Student: What is the target, and how does the starting design sit on it?
The target is an FKBP-type peptidyl-prolyl cis-trans isomerase from Flammeovirgaceae: MIRYKLFNIFIMLLTVLSISSCDDDSGFDAIVQSERDDDKIRTHLQFDLELKEGIDYQRTESGIYYQTLKKGEGDTFANDNDSLLVNYTGWVLYENNIFDSSILRDSPLQVVLPFGIPTVSENIEEETNDDGDVISTDTTYTVSYSSVIEGWTEALSLMQEGDSMRFYIPSGLGYGTQGNGSSIPANATLVFDMKLEELYAR
The starting binder is a nanobody: QVQLVESGGGLVQAGGSLRLSCAASGSTIGSYAVGWYRQAPGKQRDFLAVIFNNGGTEYADSVKGRFTISRDNAKNTAYLQMNSLKVEDTAVYYCAAAKANFGDDVYWGQGTQVTVSS

Co-folded model of the target and the binder:
């Protein structure tokens, strides 16, 4: 019995191949990060603020946590194609640095679910006669949308007109591993204070 | 709680420049996002610029490229550099500050007059 040879080497190579397969590591890293976000938010709410789940705040299946700060007079939730007028202030949990605020811009944000922020473009076509006089005008409109973070789409669907709520958004429903330039780091857990000023149902 | 005082306003000819200052006391300005605003007589307050805690800035379209917001945390002061001033820039200019986890409170200065003559 002289040759233990190739099968033992092959078993060792299969172990090495398992280590070199990084696609499963990407999925595993996202799960670990989701758990880190959830632990961070829960620690903040339960230990830093001494709040109780189901009483002081709620958690969604996606991992968003929220508090109702002030209940509005509305009784209708936002649905797809609804136009919403939103005031908000956003910061990174524990950093407490405001990265965006409609209140500081003095300009509530319009959002159309689920599409995002609408931009209306006006195109004016003029007809002229041989003397260059304008003889007719034709106006057309185009609407395009800029996406909001995935967590906003869910958060806004939890609001009724006049509600003020605080949302804690895990990084996977925010700006993810890329973050957003110098403003928002990778894997940032976001906090938004939101007020739904107006709800225009369609 | 922060207190804000604007200065650096005055009379300037069209095409000229001014630098406004927003001096903070009672708290560190670096803990706040700071905005600049203006109000002409009989008009609503206009947003001009904001600087966030992380140094990010945003500008109203009407002043983009002419106005620059900045701050110096060592001097506890925010600034608005205004270039290429126009007569329609005539207004009272206000700074305001806000901080996360401080509710909805926005702290305002009392304003400084800017008058742009043709």
């Amino acid at each position: 019995m002289i040759r233990y040879k190739l099968f033992n080497i092959f078993i060792m190579l299969l172990t090495v191949l398992s280590i070199s397969s990084c696609d499963d590591d990407s999925g595993f890293d996202a799960i670990v990060q989701s758990e880190r976000d959830d632990d961070k938010i829960r620690t903040h709410l339960q230990f830093d603020l001494e709040l109780k789940e189901g009483i002081d705040y709620q958690r969604t299946e996606s991992g968003i946590y929220y508090q109702t700060l002030k209940k509005g007079e509305g009784d209708t939730f936002a649905n797809d194609n609804d136009s919403l007028l939103v005031n908000y202030t956003g910061w990174v949990l524990y950093e407490n640095n405001i990265f965006d605020s409609s209140i500081l811009r003095d300009s509530p944000l319009q959002v159309v679910l689920p599409f995002g922020i609408p931009t209306v473009s006006e195109n004016i076509e003029e007809e002229t006669n041989d003397d260059g006089d304008v003889i007719s005008t034709d106006t057309t409109y185009t609407v395009s949308y800029s996406s909001v973070i995935e967590g906003w789409t869910e958060a806004l669907s939890l609001m009724q007109e006049g509600d003020s709520m605080r949302f804690y958004i895990p990084s996977g429903l925010g700006y993810g591993t890329q973050g957003n330039g110098s403003s928002i780091p990778a894997n940032a857990t976001l906090v938004f204070d939101m007020k739904l000023e107006e709800l225009y149902a369609r | 709680q922060v207190q804000l005082v604007e200065s650096g306003g005055g009379l300037v000819q069209a095409g000229g420049s001014l630098r406004l200052s927003c001096a903070a006391s009672g708290s560190t300005i670096g803990s706040y996002a700071v905005g600049w605003y203006r109000q002409a007589p009989g008009k609503q307050r206009d947003f001009l610029a904001v600087i966030f805690n992380n140094g990010g800035t945003e500008y109203a379209d009407s002043v983009k490229g002419r106005f620059t917001i900045s701050r110096d945390n060592a001097k506890n002061t925010a600034y608005l550099q205004m270039n290429s001033l126009k007569v329609e820039d005539t207004a009272v200019y206000y700074c305001a500050a806000a901080k996360a986890n401080f509710g909805d409170d926005v702290y305002w200065g009392q304003g400084t007059q800017v008058t742009v003559s043709s």

Tutor: All structures and binding changes here are computed, not measured. Numbering runs sequentially along each chain, without an antibody scheme.

The binder's Tyr37, Phe47, Val50 and Ala98 surround the target's Leu104, while its Arg45 and Glu58 form salt bridges with target Asp106 and Arg105. In CDR2, Phe52 lies against target Ile98, Phe99 and Asp100. CDR3 reaches target Trp91 and Asn96.

Student: Is the first trial, F102Y in CDR3, predicted to strengthen or weaken binding?

Tutor: To strengthen it, so it becomes the running best. Phe102 has no lasting contact, and tyrosine only grazes target Arg166. Its hydroxyl may suit an exposed position, but the contacts explain little.

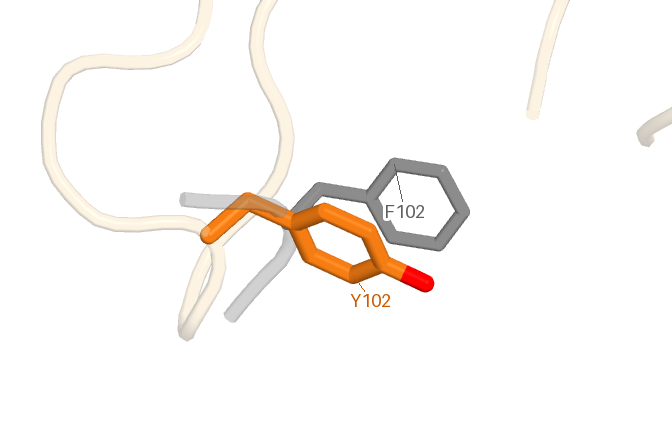
F102Y, with no target residue near enough to draw; close-ups show old side chains gray, new ones orange and target residues blue. In every panel, a dashed line is a polar contact in that particular model; some don't hold up in repeat predictions, and the text doesn't count them.

Student: How do A98I and K99D, both in CDR3, change affinity?

Tutor: They probably lower it, and are dropped. Isoleucine keeps alanine's contact with target Leu104 and adds Ile103, while position 99 stays peripheral. However, binder Asn53 loses its hydrogen bond to the target's Ile98 backbone, and binder Asn101 leaves Trp91. Crowding or the charge reversal could be responsible.

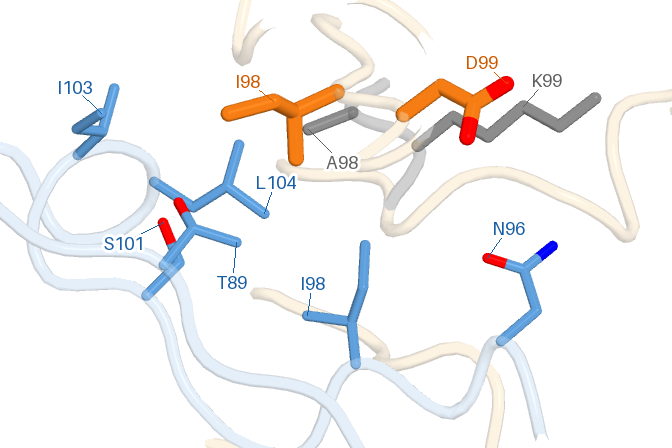
A98I and K99D, with target Asn96, Ile98, Ile103 and Leu104.

Student: Is N101Y, also in CDR3, expected to enhance or reduce affinity?

Tutor: To enhance it, and it joins the running best. Asparagine touches target Trp91 and hydrogen-bonds to Arg166. Tyrosine rests against target His44, Trp91, Asn96 and Arg166, hydrogen-bonding to the first two and, through its backbone, to Arg166. A broad ring with a polar tip seems to suit this aromatic and polar patch.

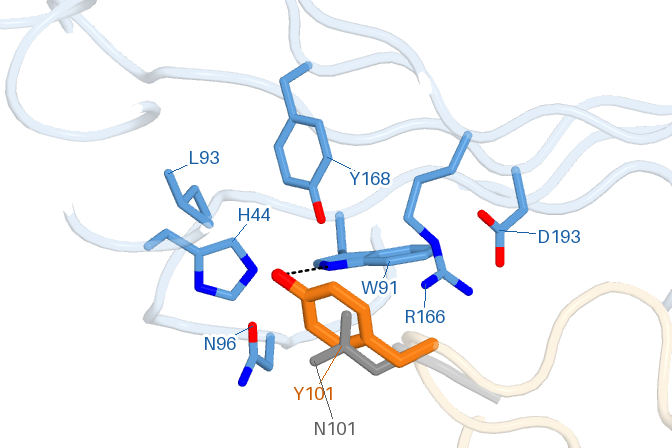
N101Y, with target His44, Trp91, Asn96 and Arg166.

Student: Does S31N in CDR1 improve predicted recognition of the target?

Tutor: No, it worsens it, so serine stays. Neither residue makes a lasting contact. Binder Asn54 loses a hydrogen bond to target Ser183, suggesting an indirect effect.

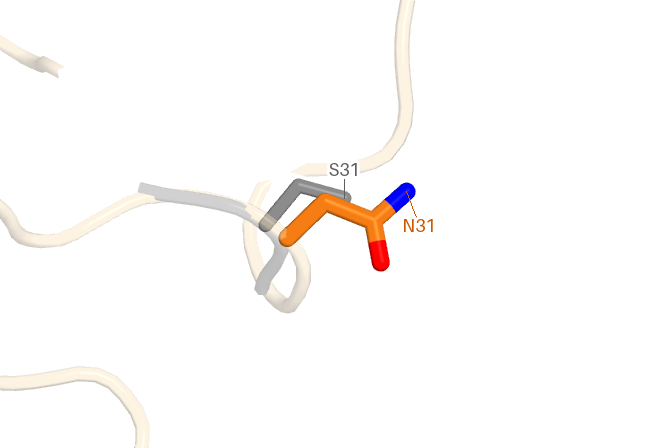
S31N, with no target residue near enough to draw.

Student: Does Y101K make this a weaker binder in the predictions?

Tutor: Yes, much weaker, so tyrosine stays. Lysine gives up the ring's contacts and only brushes target Asn96, and binder Gly103 loses its backbone hydrogen bond to target Asp193. A flexible chain probably replaces the ring poorly, and target Arg166 may repel its charge.

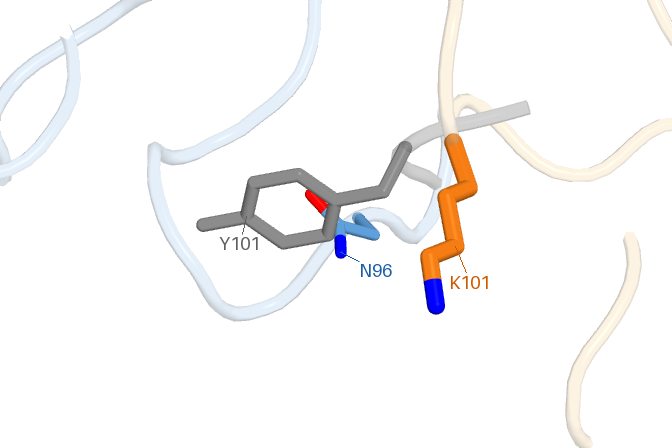
Y101K, with the old binder laid onto the new pose and target Asn96 drawn.

Student: Are G56N in CDR2 and D104L in CDR3 predicted to strengthen or weaken binding?

Tutor: To strengthen it, and both are carried forward. Asn56 gains a hydrogen bond to target Ser183, where glycine makes no contact. The binder's Asp104 only skims target Ile103 and Lys195, whereas leucine settles onto the strands at Asn87, Tyr88, Thr89, Asp193, Met194 and Lys195. Removing a negative charge near Asp193 may also help, but this trial cannot divide the credit.

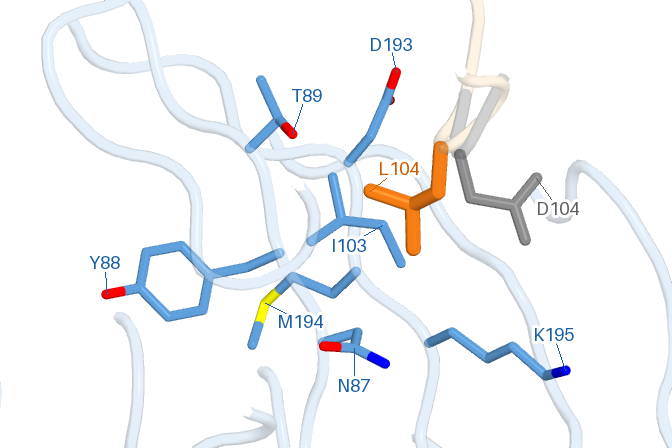
D104L, with target Asn87, Tyr88, Thr89, Asp193, Met194 and Lys195.

Student: How do F52M in CDR2 and G103R in CDR3 change affinity?

Tutor: They probably lower it sharply, and neither is kept. Of phenylalanine's partners, target Ile98, Phe99 and Asp100, methionine retains only Asp100. Arginine loses glycine's backbone hydrogen bond to target Asp193. The binder also shifts, breaking the salt bridge from its Arg45. Either mutation could contribute.

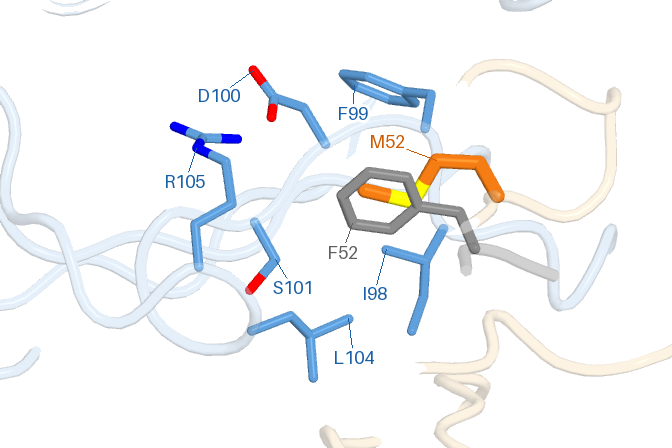
F52M, with target Ile98, Phe99 and Asp100.

Student: Is E58D in CDR2 expected to enhance or reduce affinity?

Tutor: Neither, so glutamate stays. The shorter aspartate keeps the salt bridge to target Arg105 and avoids the nearby like charge of target Asp100, with no clear benefit.

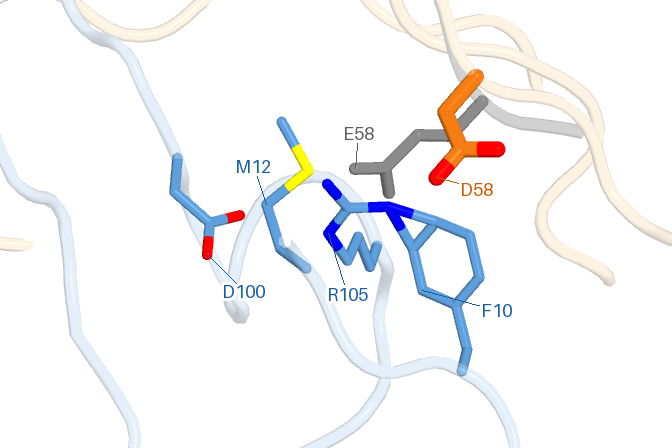
E58D, with target Asp100 and Arg105.

Student: Does G103R alone improve predicted recognition?

Tutor: No, recognition is far worse, so glycine stays. Arginine again loses the backbone bond to target Asp193, forming no salt bridge in return, and binder Tyr101 leaves target His44. Glycine's size or flexibility probably lets CDR3 lie close. This mutation could account for the earlier pair's loss, leaving F52M's effect unknown.

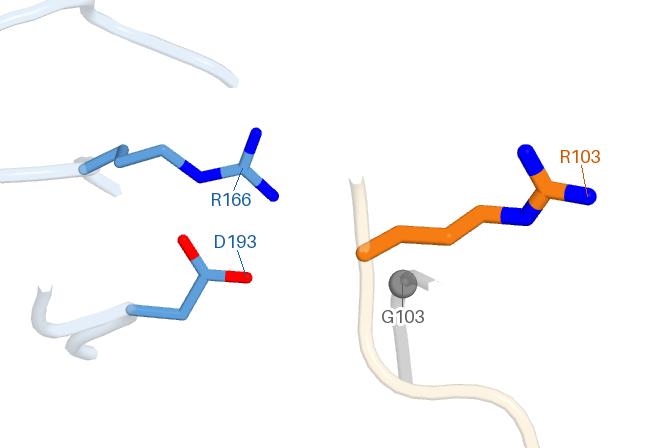
G103R, with the old binder laid onto the new pose and target Arg166 and Asp193 drawn.

Student: Do I29L in CDR1 and E58D together make a weaker binder?

Tutor: No, predicted binding is essentially unchanged, and neither is kept. Both residues at 29 stay off the target. Asp58 holds the salt bridge, and it and binder Phe52 now lean on target Arg105, without evident gain.

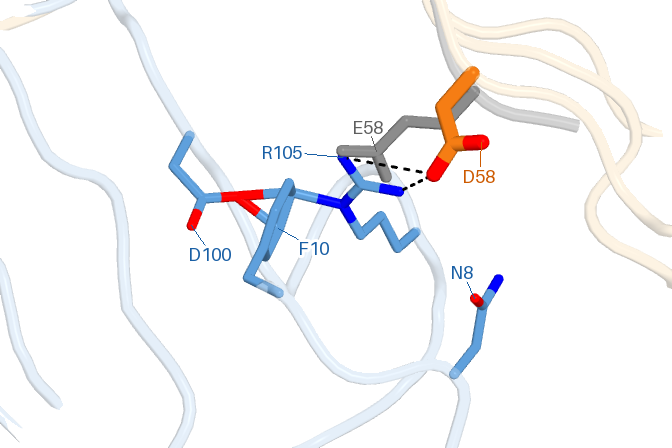
E58D, with target Asp100 and Arg105.

Student: Is A98G predicted to strengthen or weaken binding?

Tutor: To weaken it, so alanine stays. Losing the methyl group removes a contact with target Leu104. The binder shifts, and its Tyr101 parts from target His44. Alanine may both fill a small space and steady CDR3.

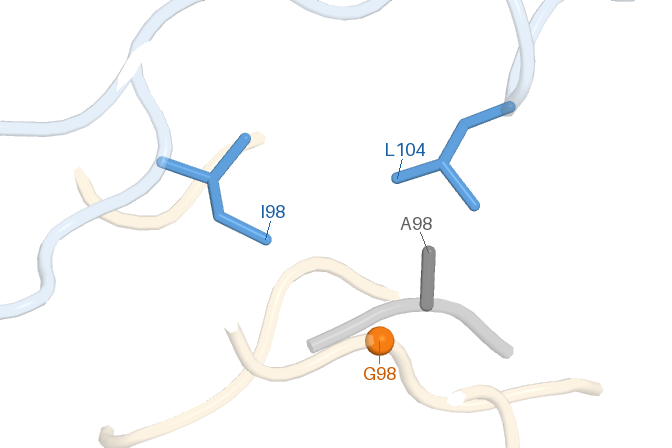
A98G, with target Ile98 and Leu104.

Student: How does V34I in CDR1 change affinity?

Tutor: It probably leaves it unchanged, and is not kept. Valine only grazes target Leu104 and isoleucine makes no lasting contact, so little seems at stake.

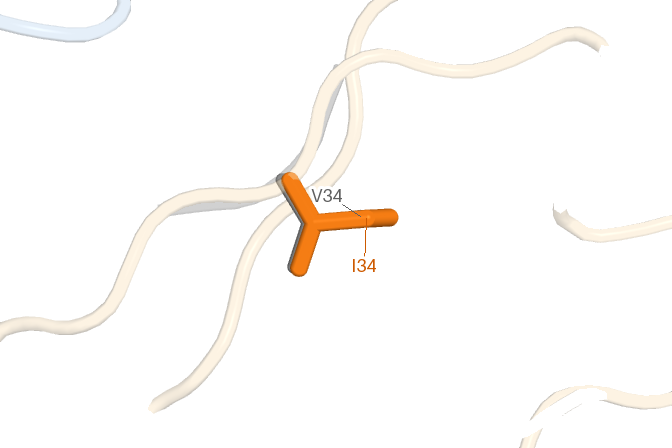
V34I, with no target residue near enough to draw.

Student: Is N54S in CDR2 expected to enhance or reduce affinity?

Tutor: Neither, so asparagine stays. Serine still touches target Ser183 but drops the hydrogen bond. That bond may be worth little, since water can satisfy exposed polar groups.

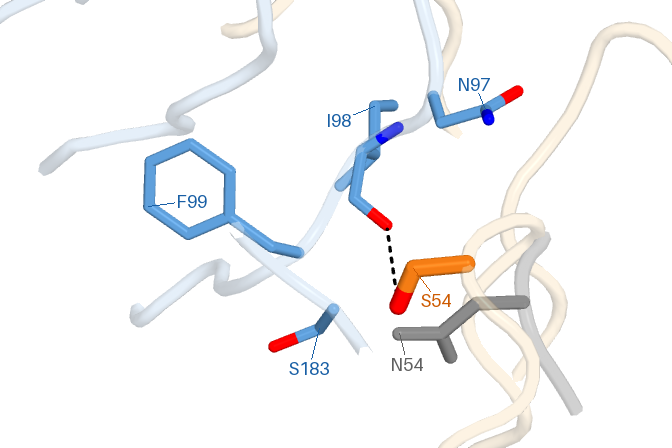
N54S, with target Asn97, Ile98, Phe99 and Ser183.

Student: Does L104V in the binder improve predicted recognition?

Tutor: No, it worsens it, so leucine stays. Valine touches only target Thr89 and Trp91, giving up most of leucine's spread across the strands. The binder's Arg45 salt bridge and Asn56 hydrogen bond also go. Being nonpolar seems insufficient without leucine's reach.

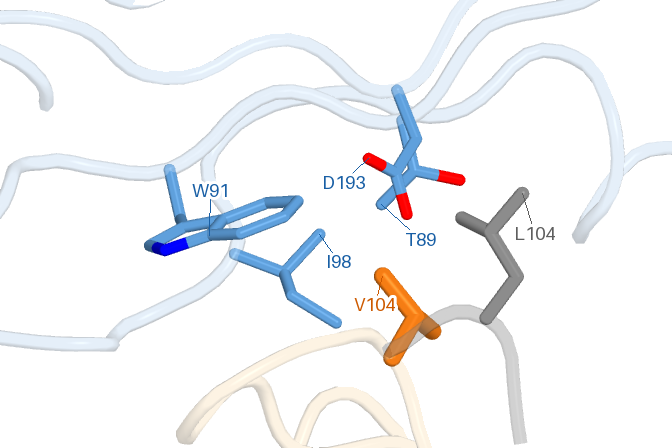
L104V, with the old binder laid onto the new pose and target Thr89 and Trp91 drawn.

Student: Does N56T make this a weaker binder?

Tutor: No, predicted binding holds about level, and asparagine stays. Threonine loses the hydrogen bond to target Ser183 at no clear cost. That suggests D104L supplied more of the earlier joint gain, though it is never tested alone.

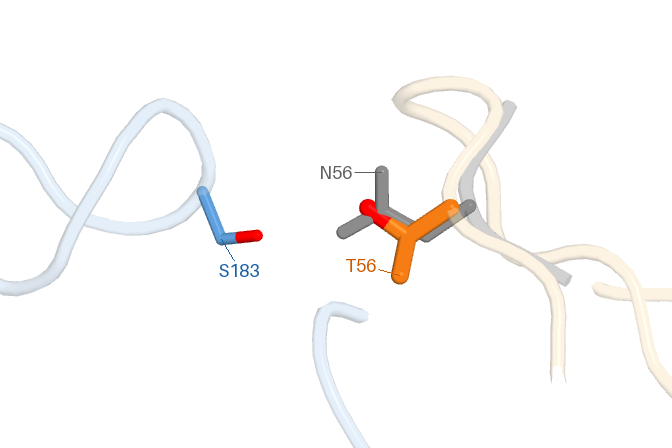
N56T, with target Ser183.

Student: Are G30S in CDR1 and E58D predicted to strengthen or weaken binding?

Tutor: Neither, so the running best stands. Position 30 stays off the target either way, and Asp58 again rests against target Arg105 with the salt bridge intact. Either acid seems to serve.

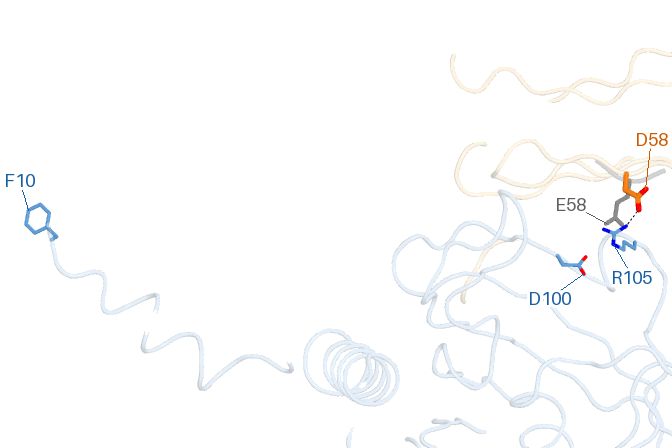
E58D, with target Asp100 and Arg105.

Student: How do A100R and Y101D in CDR3 change affinity?

Tutor: They probably lower it, and both are dropped. Arginine keeps alanine's contacts with target Trp91 and Asn96, adding hydrogen bonds to Asn96 and the Glu95 backbone. Aspartate gains a salt bridge to target Arg166 but loses tyrosine's contacts with His44, Asn96 and Tyr168. The new polar bonds may not repay the lost ring, although the two effects cannot be separated.

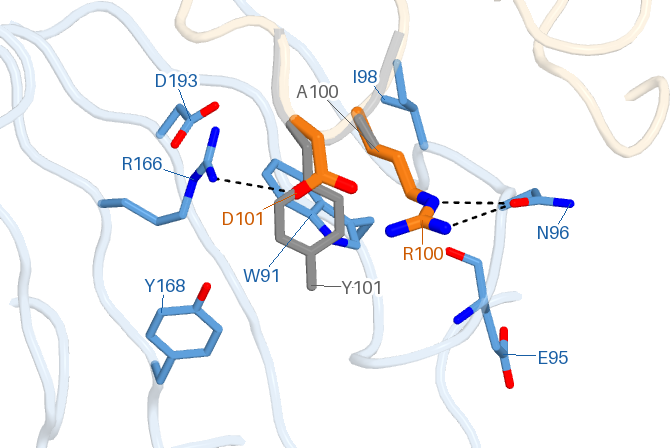
A100R and Y101D, with target Trp91, Glu95, Asn96, Arg166 and Tyr168.

Student: Which design is best overall?

Tutor: The one carrying G56N, N101Y, F102Y and D104L, with a confidently modelled interface and far better predicted binding than the start.
Its sequence is: QVQLVESGGGLVQAGGSLRLSCAASGSTIGSYAVGWYRQAPGKQRDFLAVIFNNGNTEYADSVKGRFTISRDNAKNTAYLQMNSLKVEDTAVYYCAAAKAYYGLDVYWGQGTQVTVSS

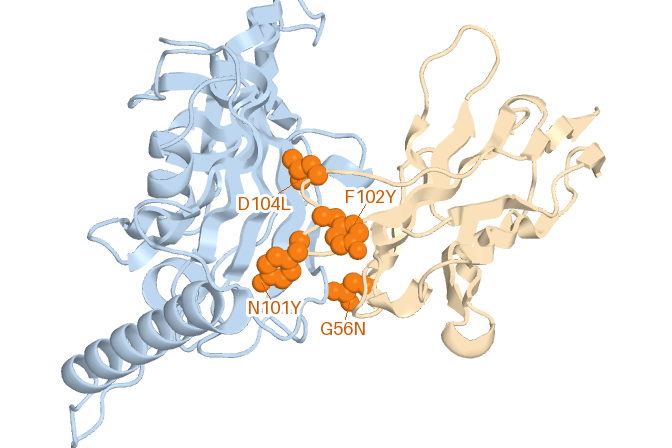
The final complex, target pale blue and binder pale orange, with side chains that differ from the start as orange spheres.

Student: What does this target want from a binder?

Tutor: The predictions favor a CDR3 that fits closely: tyrosine at 101 against target His44, Trp91 and Arg166, glycine at 103 bonding to Asp193, and leucine at 104 across the strands. Tyrosine at 102 also helps, for unclear reasons.

They favor keeping Ala98 beside target Leu104, which the binder's Tyr37, Phe47 and Val50 also enclose. Binder Phe52 and the Arg45 salt bridge remain part of the interface, though neither is tested alone. Position 58 accepts either acid opposite target Arg105, and 54 and 56 tolerate the small polar replacements tried.

The predictions argue against lysine at 101, arginine at 103, shrinking 98 or 104, and asparagine at 31. They also disfavor the pairs A98I with K99D and A100R with Y101D, despite the new contacts each brings.